A glutamate on a helix stands out at this site on a DUF3168 domain-containing protein from Brachybacterium, shown here as what may be a single domain. The binder is a nanobody. Plausible as they may look, all the structures and binding effects below are computed, not measured.

Target: MGFANAQGLVNAHLSEATGLRCVTTIPTTRPDRFVRTIRTGGFLANGVTDVARLTFECWAKSKIDAQADAQQVRAAMLALRGVTLSGVKVHRVEEISAPMDSPDSDSSTPRYVLTHEVYLRGTHRKGQ

Starting nanobody: EVQLVESGGGLVQPGGSLRLSCTASGMTSTRNNWGWYRQAPGNQRELAATIYRSGRTIYADSVKGRFTISRDKNTVYLQMNSLKPEDTAVYYCHLVLFISRPNGGFYWGQGTQVTVSS

Backbone model:
Amino acid sequence: MGFANAQGLVNAHLSEATGLRCVTTIPTTRPDRFVRTIRTGGFLANGVTDVARLTFECWAKSKIDAQADAQQVRAAMLALRGVTLSGVKVHRVEEISAPMDSPDSDSSTPRYVLTHEVYLRGTHRKGQ
Amino acid sequence: EVQLVESGGGLVQPGGSLRLSCTASGMTSTRNNWGWYRQAPGNQRELAATIYRSGRTIYADSVKGRFTISRDKNTVYLQMNSLKPEDTAVYYCHLVLFISRPNGGFYWGQGTQVTVSS
Repeated sequence: MGFANAQGLVNAHLSEATGLRCVTTIPTTRPDRFVRTIRTGGFLANGVTDVARLTFECWAKSKIDAQADAQQVRAAMLALRGVTLSGVKVHRVEEISAPMDSPDSDSSTPRYVLTHEVYLRGTHRKGQ
Repeated sequence: EVQLVESGGGLVQPGGSLRLSCTASGMTSTRNNWGWYRQAPGNQRELAATIYRSGRTIYADSVKGRFTISRDKNTVYLQMNSLKPEDTAVYYCHLVLFISRPNGGFYWGQGTQVTVSS
């Protein structure tokens, strides 16, 4: 049983859907406005479904922009219900946490954070 | 202020076709994504199709091969072929603008009814 890279798959989707700079690792030269996708957990359901818990950090120069970006990410994630991305069926998307004001503790940079669980069916390959 | 006006809904027989249109007024930016969502009675609103600013498209699995989203200037279209009774819904135009605004960049139309019945 093989499972998609949920973090990478979703990060690519968000980049296109929102027009925001979406990363999985913060670049050496940090942009002023970006989204970081983090896999914060999850579980295997029924032996066949990867339930990926994904946290999105929406960084911006102002709280207003960070919140607006978080709402775009939220909508783009919920739009994946019943959609196949790059050959991977997204069965379900559950909102775990709506966007929450959570500035960066080190720099006080404005940031909103939200969390979803994404249900992805594993693939079964011949001879596995 | 951006406002969206949908048209093209109606009553059609199974197997028929309809073309939905949605025109945005007040929009001057090409940095945008368009979508069509639909909502049947008793169901949650769901995506039918999206066209990104790059021109790349995504479709719900339930409409792939039958629906085609396209855009021209400030107008988005949804060509719906081989319509089935389960396509009956209110169809909403959706616009995502990538601009800095206090109220975000999401805009919805008022919806247009599509009814597929014999």

Numbering runs sequentially along each chain, without an antibody scheme. The glutamate is the target's E16, which initially meets the binder's N33 in CDR1 and Y52, S54 and R56 in CDR2. Every mutation is in the binder, and each design is built on and compared with the running best, at first the starting nanobody.

## Design 1

Is the predicted effect of Y52N on affinity positive, negative, or null?

Strongly negative. The CDR2 tyrosine lies against the target's helical E16 and A17, whereas with asparagine the binder finds no reliable placement. A small polar amide probably cannot replace the ring's broad surface.

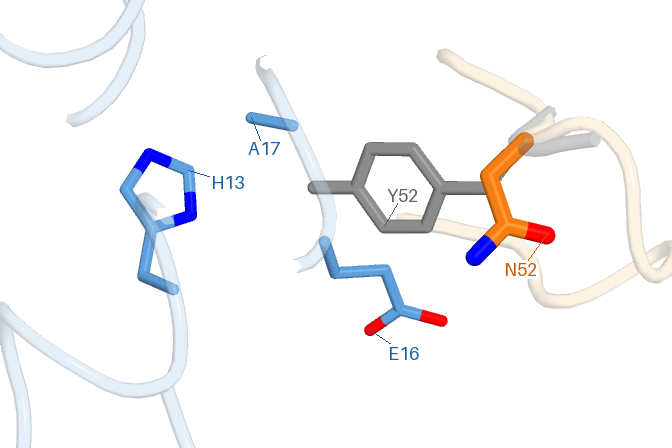
Y52N laid onto the earlier pose near target H13, E16 and A17, with the old side chain gray, the new one orange and target residues blue. Only one of the repeated predictions is pictured each time, with dashes for its possible hydrogen bonds; a bond that most other predictions lack is treated as absent in the text.

## Design 2

What happens to predicted binding if we go with I58V+F98W+R101L?

It gets weaker. In CDR2, the shorter V58 only grazes target V83, which isoleucine rested against. In CDR3, W98 keeps phenylalanine's contact with target G19, position 101 stays unengaged, and I99 gains contact with target L20. Poorer packing at 58 may contribute, but the mutations cannot be judged separately.

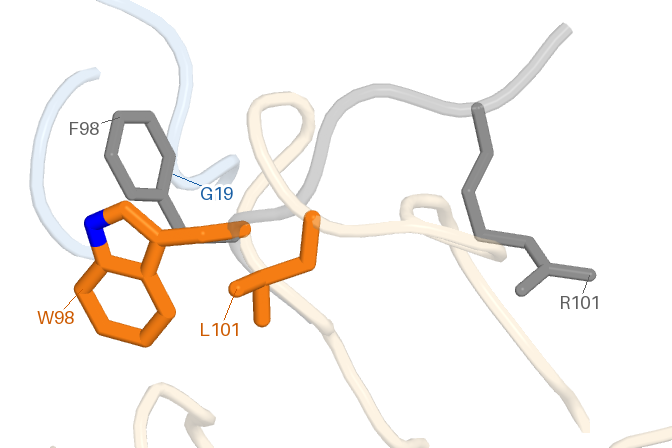
F98W and R101L with target G19, the old binder laid onto the new pose.

## Design 3

Pick the word for the R53E variant's predicted binding: stronger or weaker?

Neither; about equal. This CDR2 position makes no lasting contact with the target as arginine or glutamate, which probably explains why reversing its charge matters so little. The starting nanobody remains the running best.

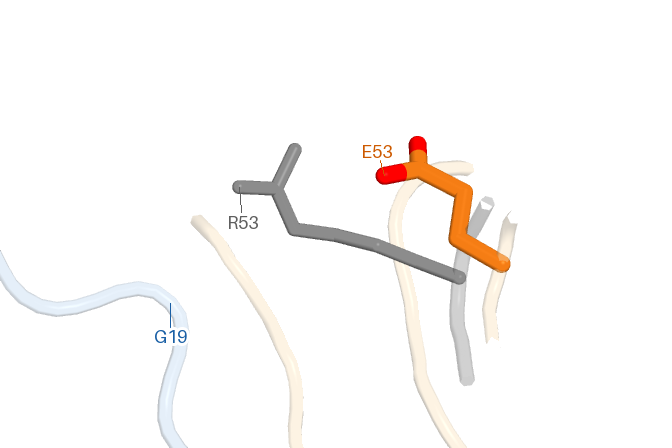
R53E, shown with target G19.

## Design 4

For F106S, in which direction, if any, does computed binding move?

Upward: it improves. The CDR3 phenylalanine leans on target Q71, Q72 and A75, and serine gives up those contacts. Meanwhile, the binder's R101 comes to rest against target I64. Removing the bulky ring may let the loop settle more favorably. F106S is carried forward.

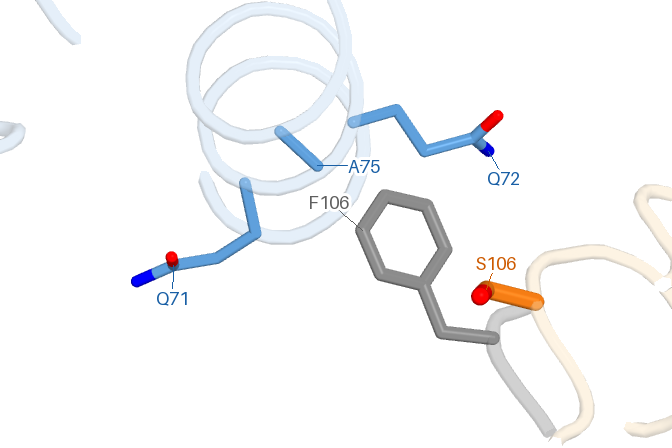
F106S, shown with target Q71, Q72 and A75.

## Design 5

Does R101D have a positive, negative, or null effect on predicted affinity?

Negative. In the running best, R101 lies along target I64 and forms a salt bridge with target D65. Aspartate, short and of the same charge as D65, does neither. The binder's I99 gains contact with target L20 and R33, but its S54 loses a hydrogen bond to target E16.

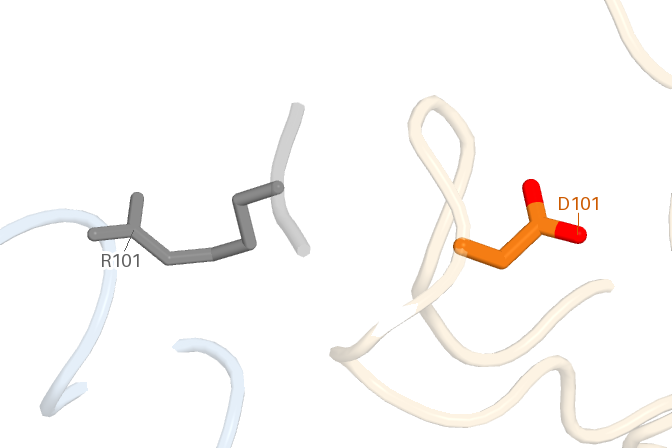
R101D, with the old binder laid onto the new pose and no target residue near enough to draw.

## Design 6

What is expected to happen to binding with N33S?

It weakens. The CDR1 asparagine hydrogen-bonds to the target backbone at E16 and A17, while serine reaches only A17, probably because it is shorter. Elsewhere, the binder's I58 gains contact with target L85, and its D61 stops pressing against target V83.

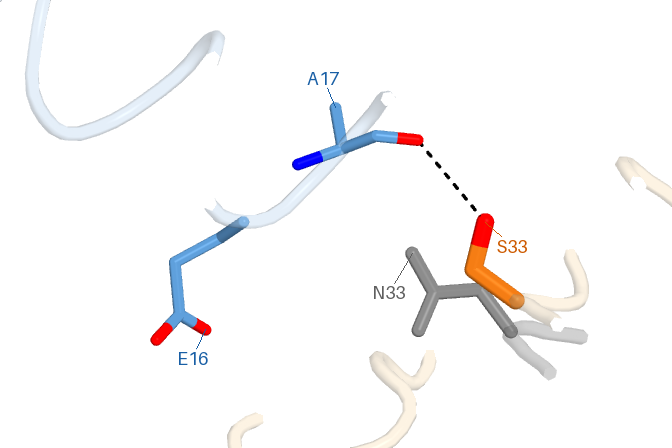
N33S, shown with target E16 and A17.

## Design 7

Is the R101F variant predicted to bind more strongly or more weakly?

More weakly. Phenylalanine merely brushes target D65 and loses arginine's contact with target I64. An uncharged ring cannot form the salt bridge, which likely accounts for part of the decline.

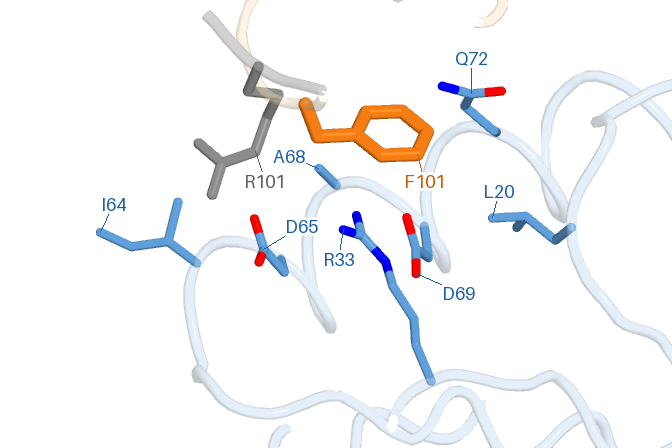
R101F amid target residues including I64, D65, A68 and Q72.

## Design 8

For R101W, which way, if any, does modelled binding shift?

Downward: it deteriorates. Tryptophan preserves the packing against target I64 but not the salt bridge to target D65. This suggests that covering I64 is not enough, and that arginine's charge matters.

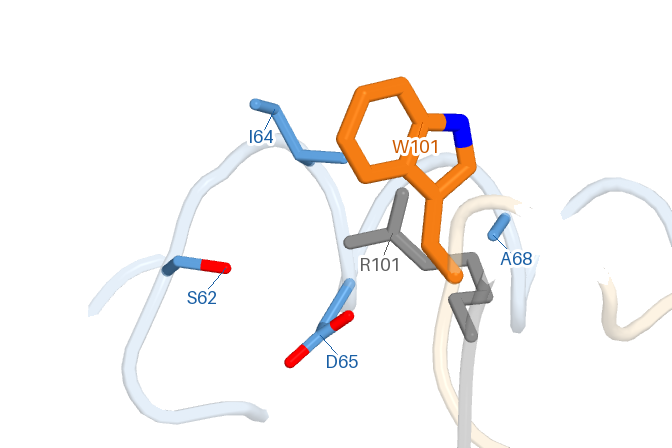
R101W, shown with target S62, I64, D65 and A68.

## Design 9

Is the computed effect of Y52I+Y59H+G105L on affinity positive, negative, or null?

Strongly negative. Beforehand, Y52 covers target E16 and A17, while Y59 in CDR2 and G105 in CDR3 only skim target V83 and Q72, respectively. Afterward, no dependable binding arrangement emerges. Losing the ring at 52 is a plausible cause, given Y52N, but the other mutations may share the blame.

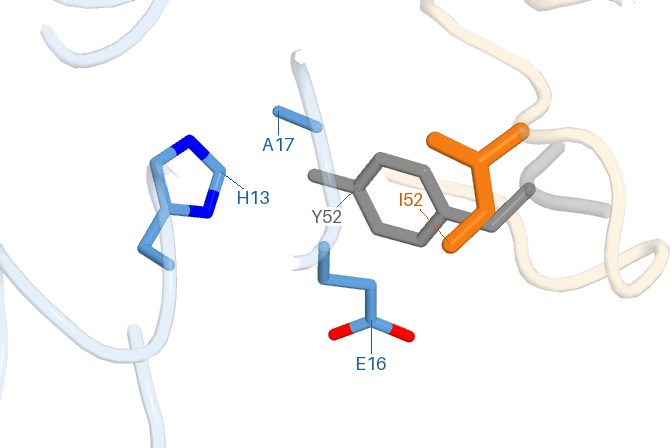
Y52I, shown with target H13, E16 and A17.

## Design 10

What happens to predicted binding if we choose R101Q?

It gets weaker. Glutamine is polar and fairly long but neutral, and it holds neither target I64 nor D65. The binder's I99 picks up target L20 and R33, apparently without making up the loss.

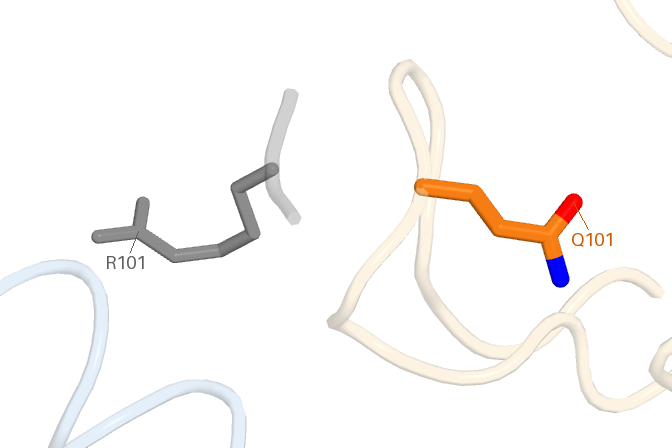
R101Q, with the old binder laid onto the new pose and no target residue within drawing range.

## Design 11

Which word fits the expected binding of N33D+Y52R+Y59F: stronger or weaker?

Weaker, by a wide margin. The complex cannot be modelled with confidence, so the new contacts are unknown. Aspartate lacks the amide through which N33 can donate hydrogen bonds to the target backbone at E16 and A17, and arginine removes the ring covering those residues. Y59 only grazed target V83. No mutation can be singled out.

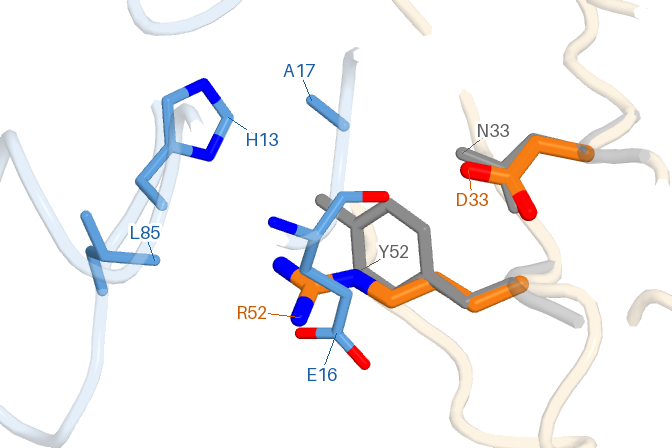
Y52R and N33D laid onto the earlier pose, with target H13, E16, A17 and L85.

## Design 12

For R101E, what is the direction of any change in predicted binding?

Downward. Glutamate loses arginine's hold on target I64 and D65, and would be expected to repel the latter. As with aspartate, the binder's I99 gains target L20 and R33, while its S54 loses the hydrogen bond to target E16.

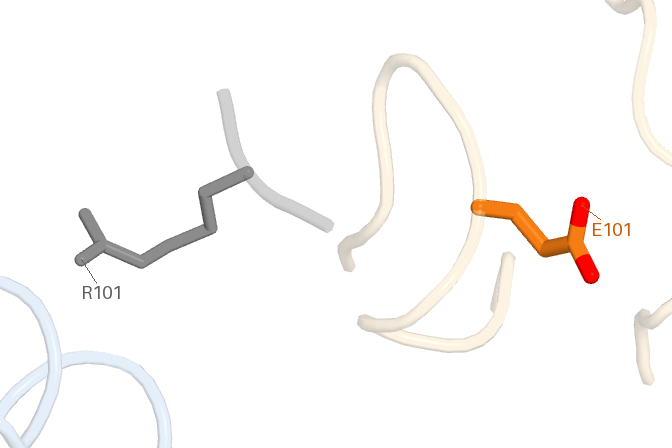
R101E, with the old binder laid onto the new pose and no target residue close enough to show.

## Design 13

Is the modelled effect of Y52F on affinity positive, negative, or null?

Positive. Phenylalanine sits against target E16 and A17 just as tyrosine does, so the contacts do not explain the gain. The ring seems to be what counts, and the hydroxyl may carry a cost when shielded from water. Y52F joins F106S in the running best.

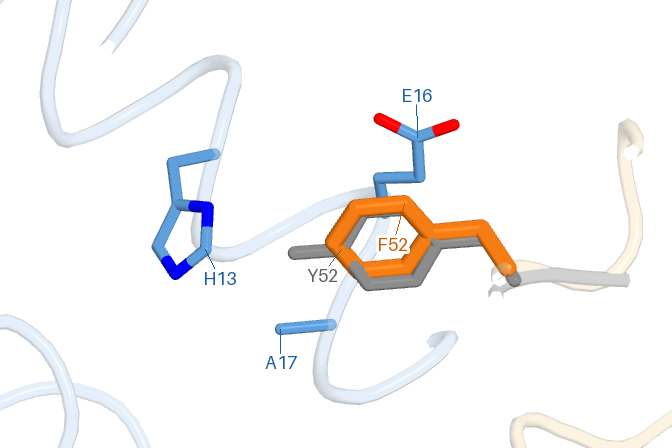
Y52F, shown with target H13, E16 and A17.

## Design 14

What does N33V+R101G+G105P do to predicted binding?

It weakens it greatly, and the binder adopts a different pose. V33 rests against target T18 instead of hydrogen-bonding to the backbone of E16 and A17. G101 gives up target I64 and D65, and P105 loses glycine's faint contact with target Q72. The lost polar contacts probably matter, though proline may also reshape CDR3.

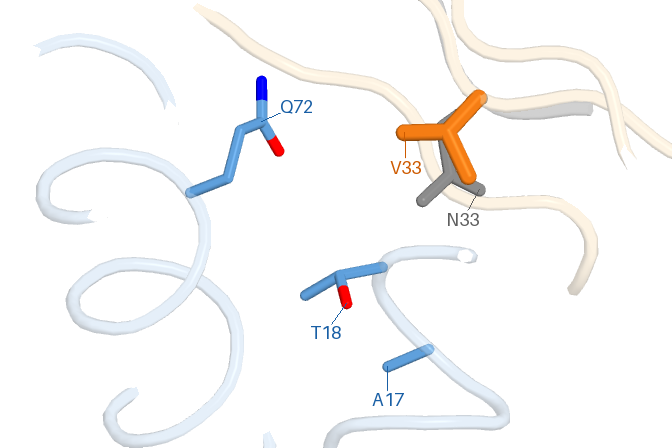
N33V with target A17, T18 and Q72, the old binder laid onto the new pose.

## Design 15

Stronger or weaker: how is the V96L variant expected to bind?

Neither; about equally. In CDR3, valine only brushes target A17 and Q72, whereas the longer leucine settles against target T18. However, the binder's R101 loses its packing against target I64, so gain and loss may cancel. The running best is unchanged.

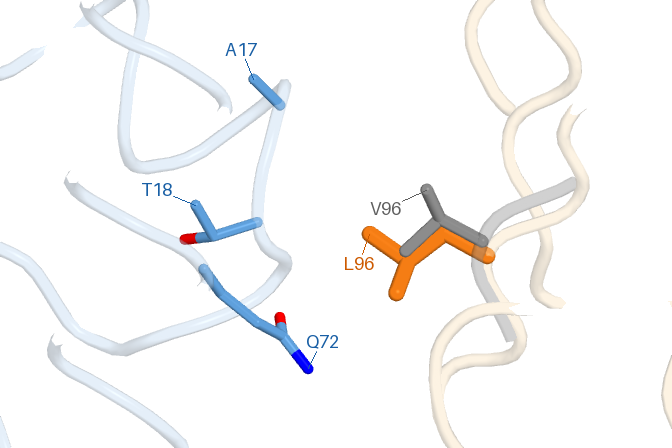
V96L, shown with target A17, T18 and Q72.

## Design 16

For N33A, which way, if any, does computed binding go?

Sharply downward. Alanine's side chain cannot hydrogen-bond and hardly reaches target E16 and A17. The binder's L47 also loses target A79, and its F98 loses target T18 and G19. Asparagine therefore seems to seat the wider interface, a role serine partly fills.

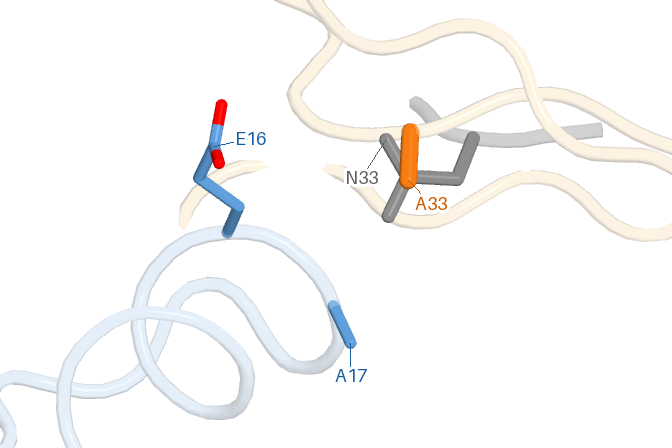
N33A, shown with target E16 and A17.

## Design 17

Is the expected effect of F98V on affinity positive, negative, or null?

Negative. Phenylalanine covers target T18 and G19, where a helix gives way to a loop, but valine only skims these and A17. The binder's R101 also loses target I64 and the salt bridge to D65, suggesting that the ring helps position CDR3.

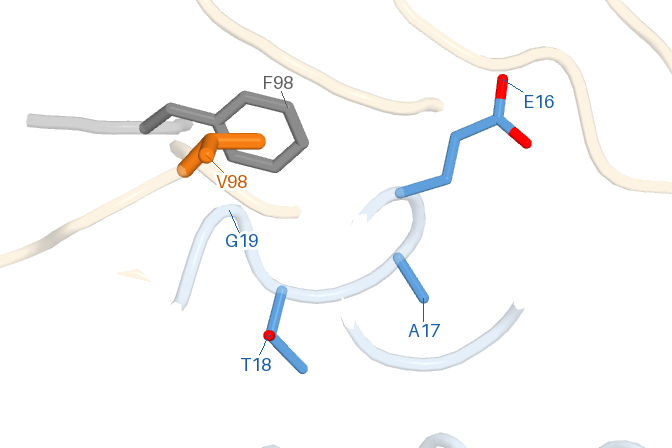
F98V, shown with target E16, A17, T18 and G19.

## Design 18

What happens to predicted binding if we go with W34M+I58L+V96L?

It improves. L58 extends isoleucine's contact with target V83 to neighboring L85, and L96 again settles against target T18. Position 34 in CDR1 has no lasting target contact before or after. The binder's R56 regains packing against target E16, while its L47 loses target A79. V96L alone changed little, so the gain probably involves the other mutations or the combination. All are carried forward.

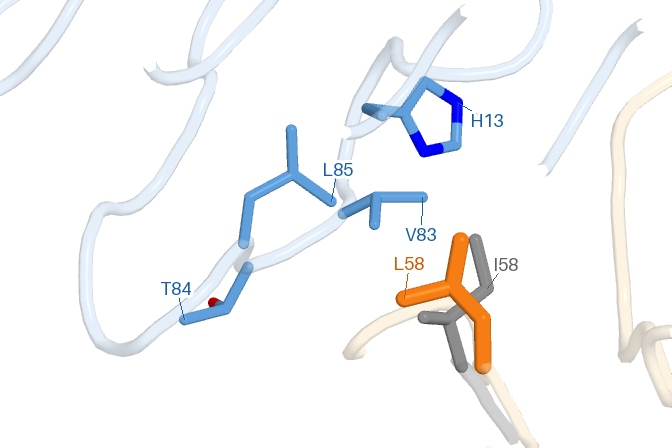
I58L, shown with target H13, V83, T84 and L85.

## What the target favors

The best design overall carries W34M+Y52F+I58L+V96L+F106S. It is predicted to bind far better than the starting nanobody, with a confidently modelled interface.

Final nanobody: EVQLVESGGGLVQPGGSLRLSCTASGMTSTRNNMGWYRQAPGNQRELAATIFRSGRTLYADSVKGRFTISRDKNTVYLQMNSLKPEDTAVYYCHLLLFISRPNGGSYWGQGTQVTVSS

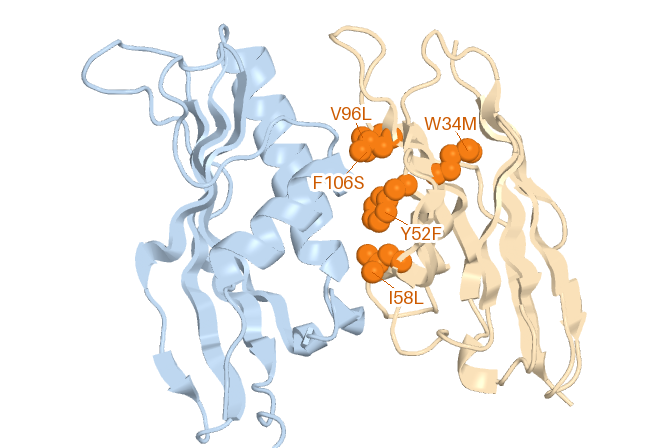
The whole final complex, with the target pale blue, the binder pale orange and side chains that differ from the start as orange spheres.

At the target's E16 and A17, the predictions favor asparagine at binder position 33 to hydrogen-bond with the backbone, and an aromatic ring at 52, phenylalanine over tyrosine. In CDR3, they favor a large ring at 98 over target T18 and G19, serine over phenylalanine at 106, and arginine at 101 to pair with target D65 while lying along I64. Leucine at 58 suits the hydrophobic target V83 and L85, though its benefit is not isolated.

Other binder contacts are present but untested by mutation. S54 and R56 engage target E16, Y37 rests against target A79, and Q44 hydrogen-bonds to target R81. Framework D61 hydrogen-bonds to target G82 and T84 and forms a salt bridge with K89.

The predictions argue against shrinking binder positions 33 or 98, removing the ring at 52, or replacing R101 with an acidic or uncharged side chain.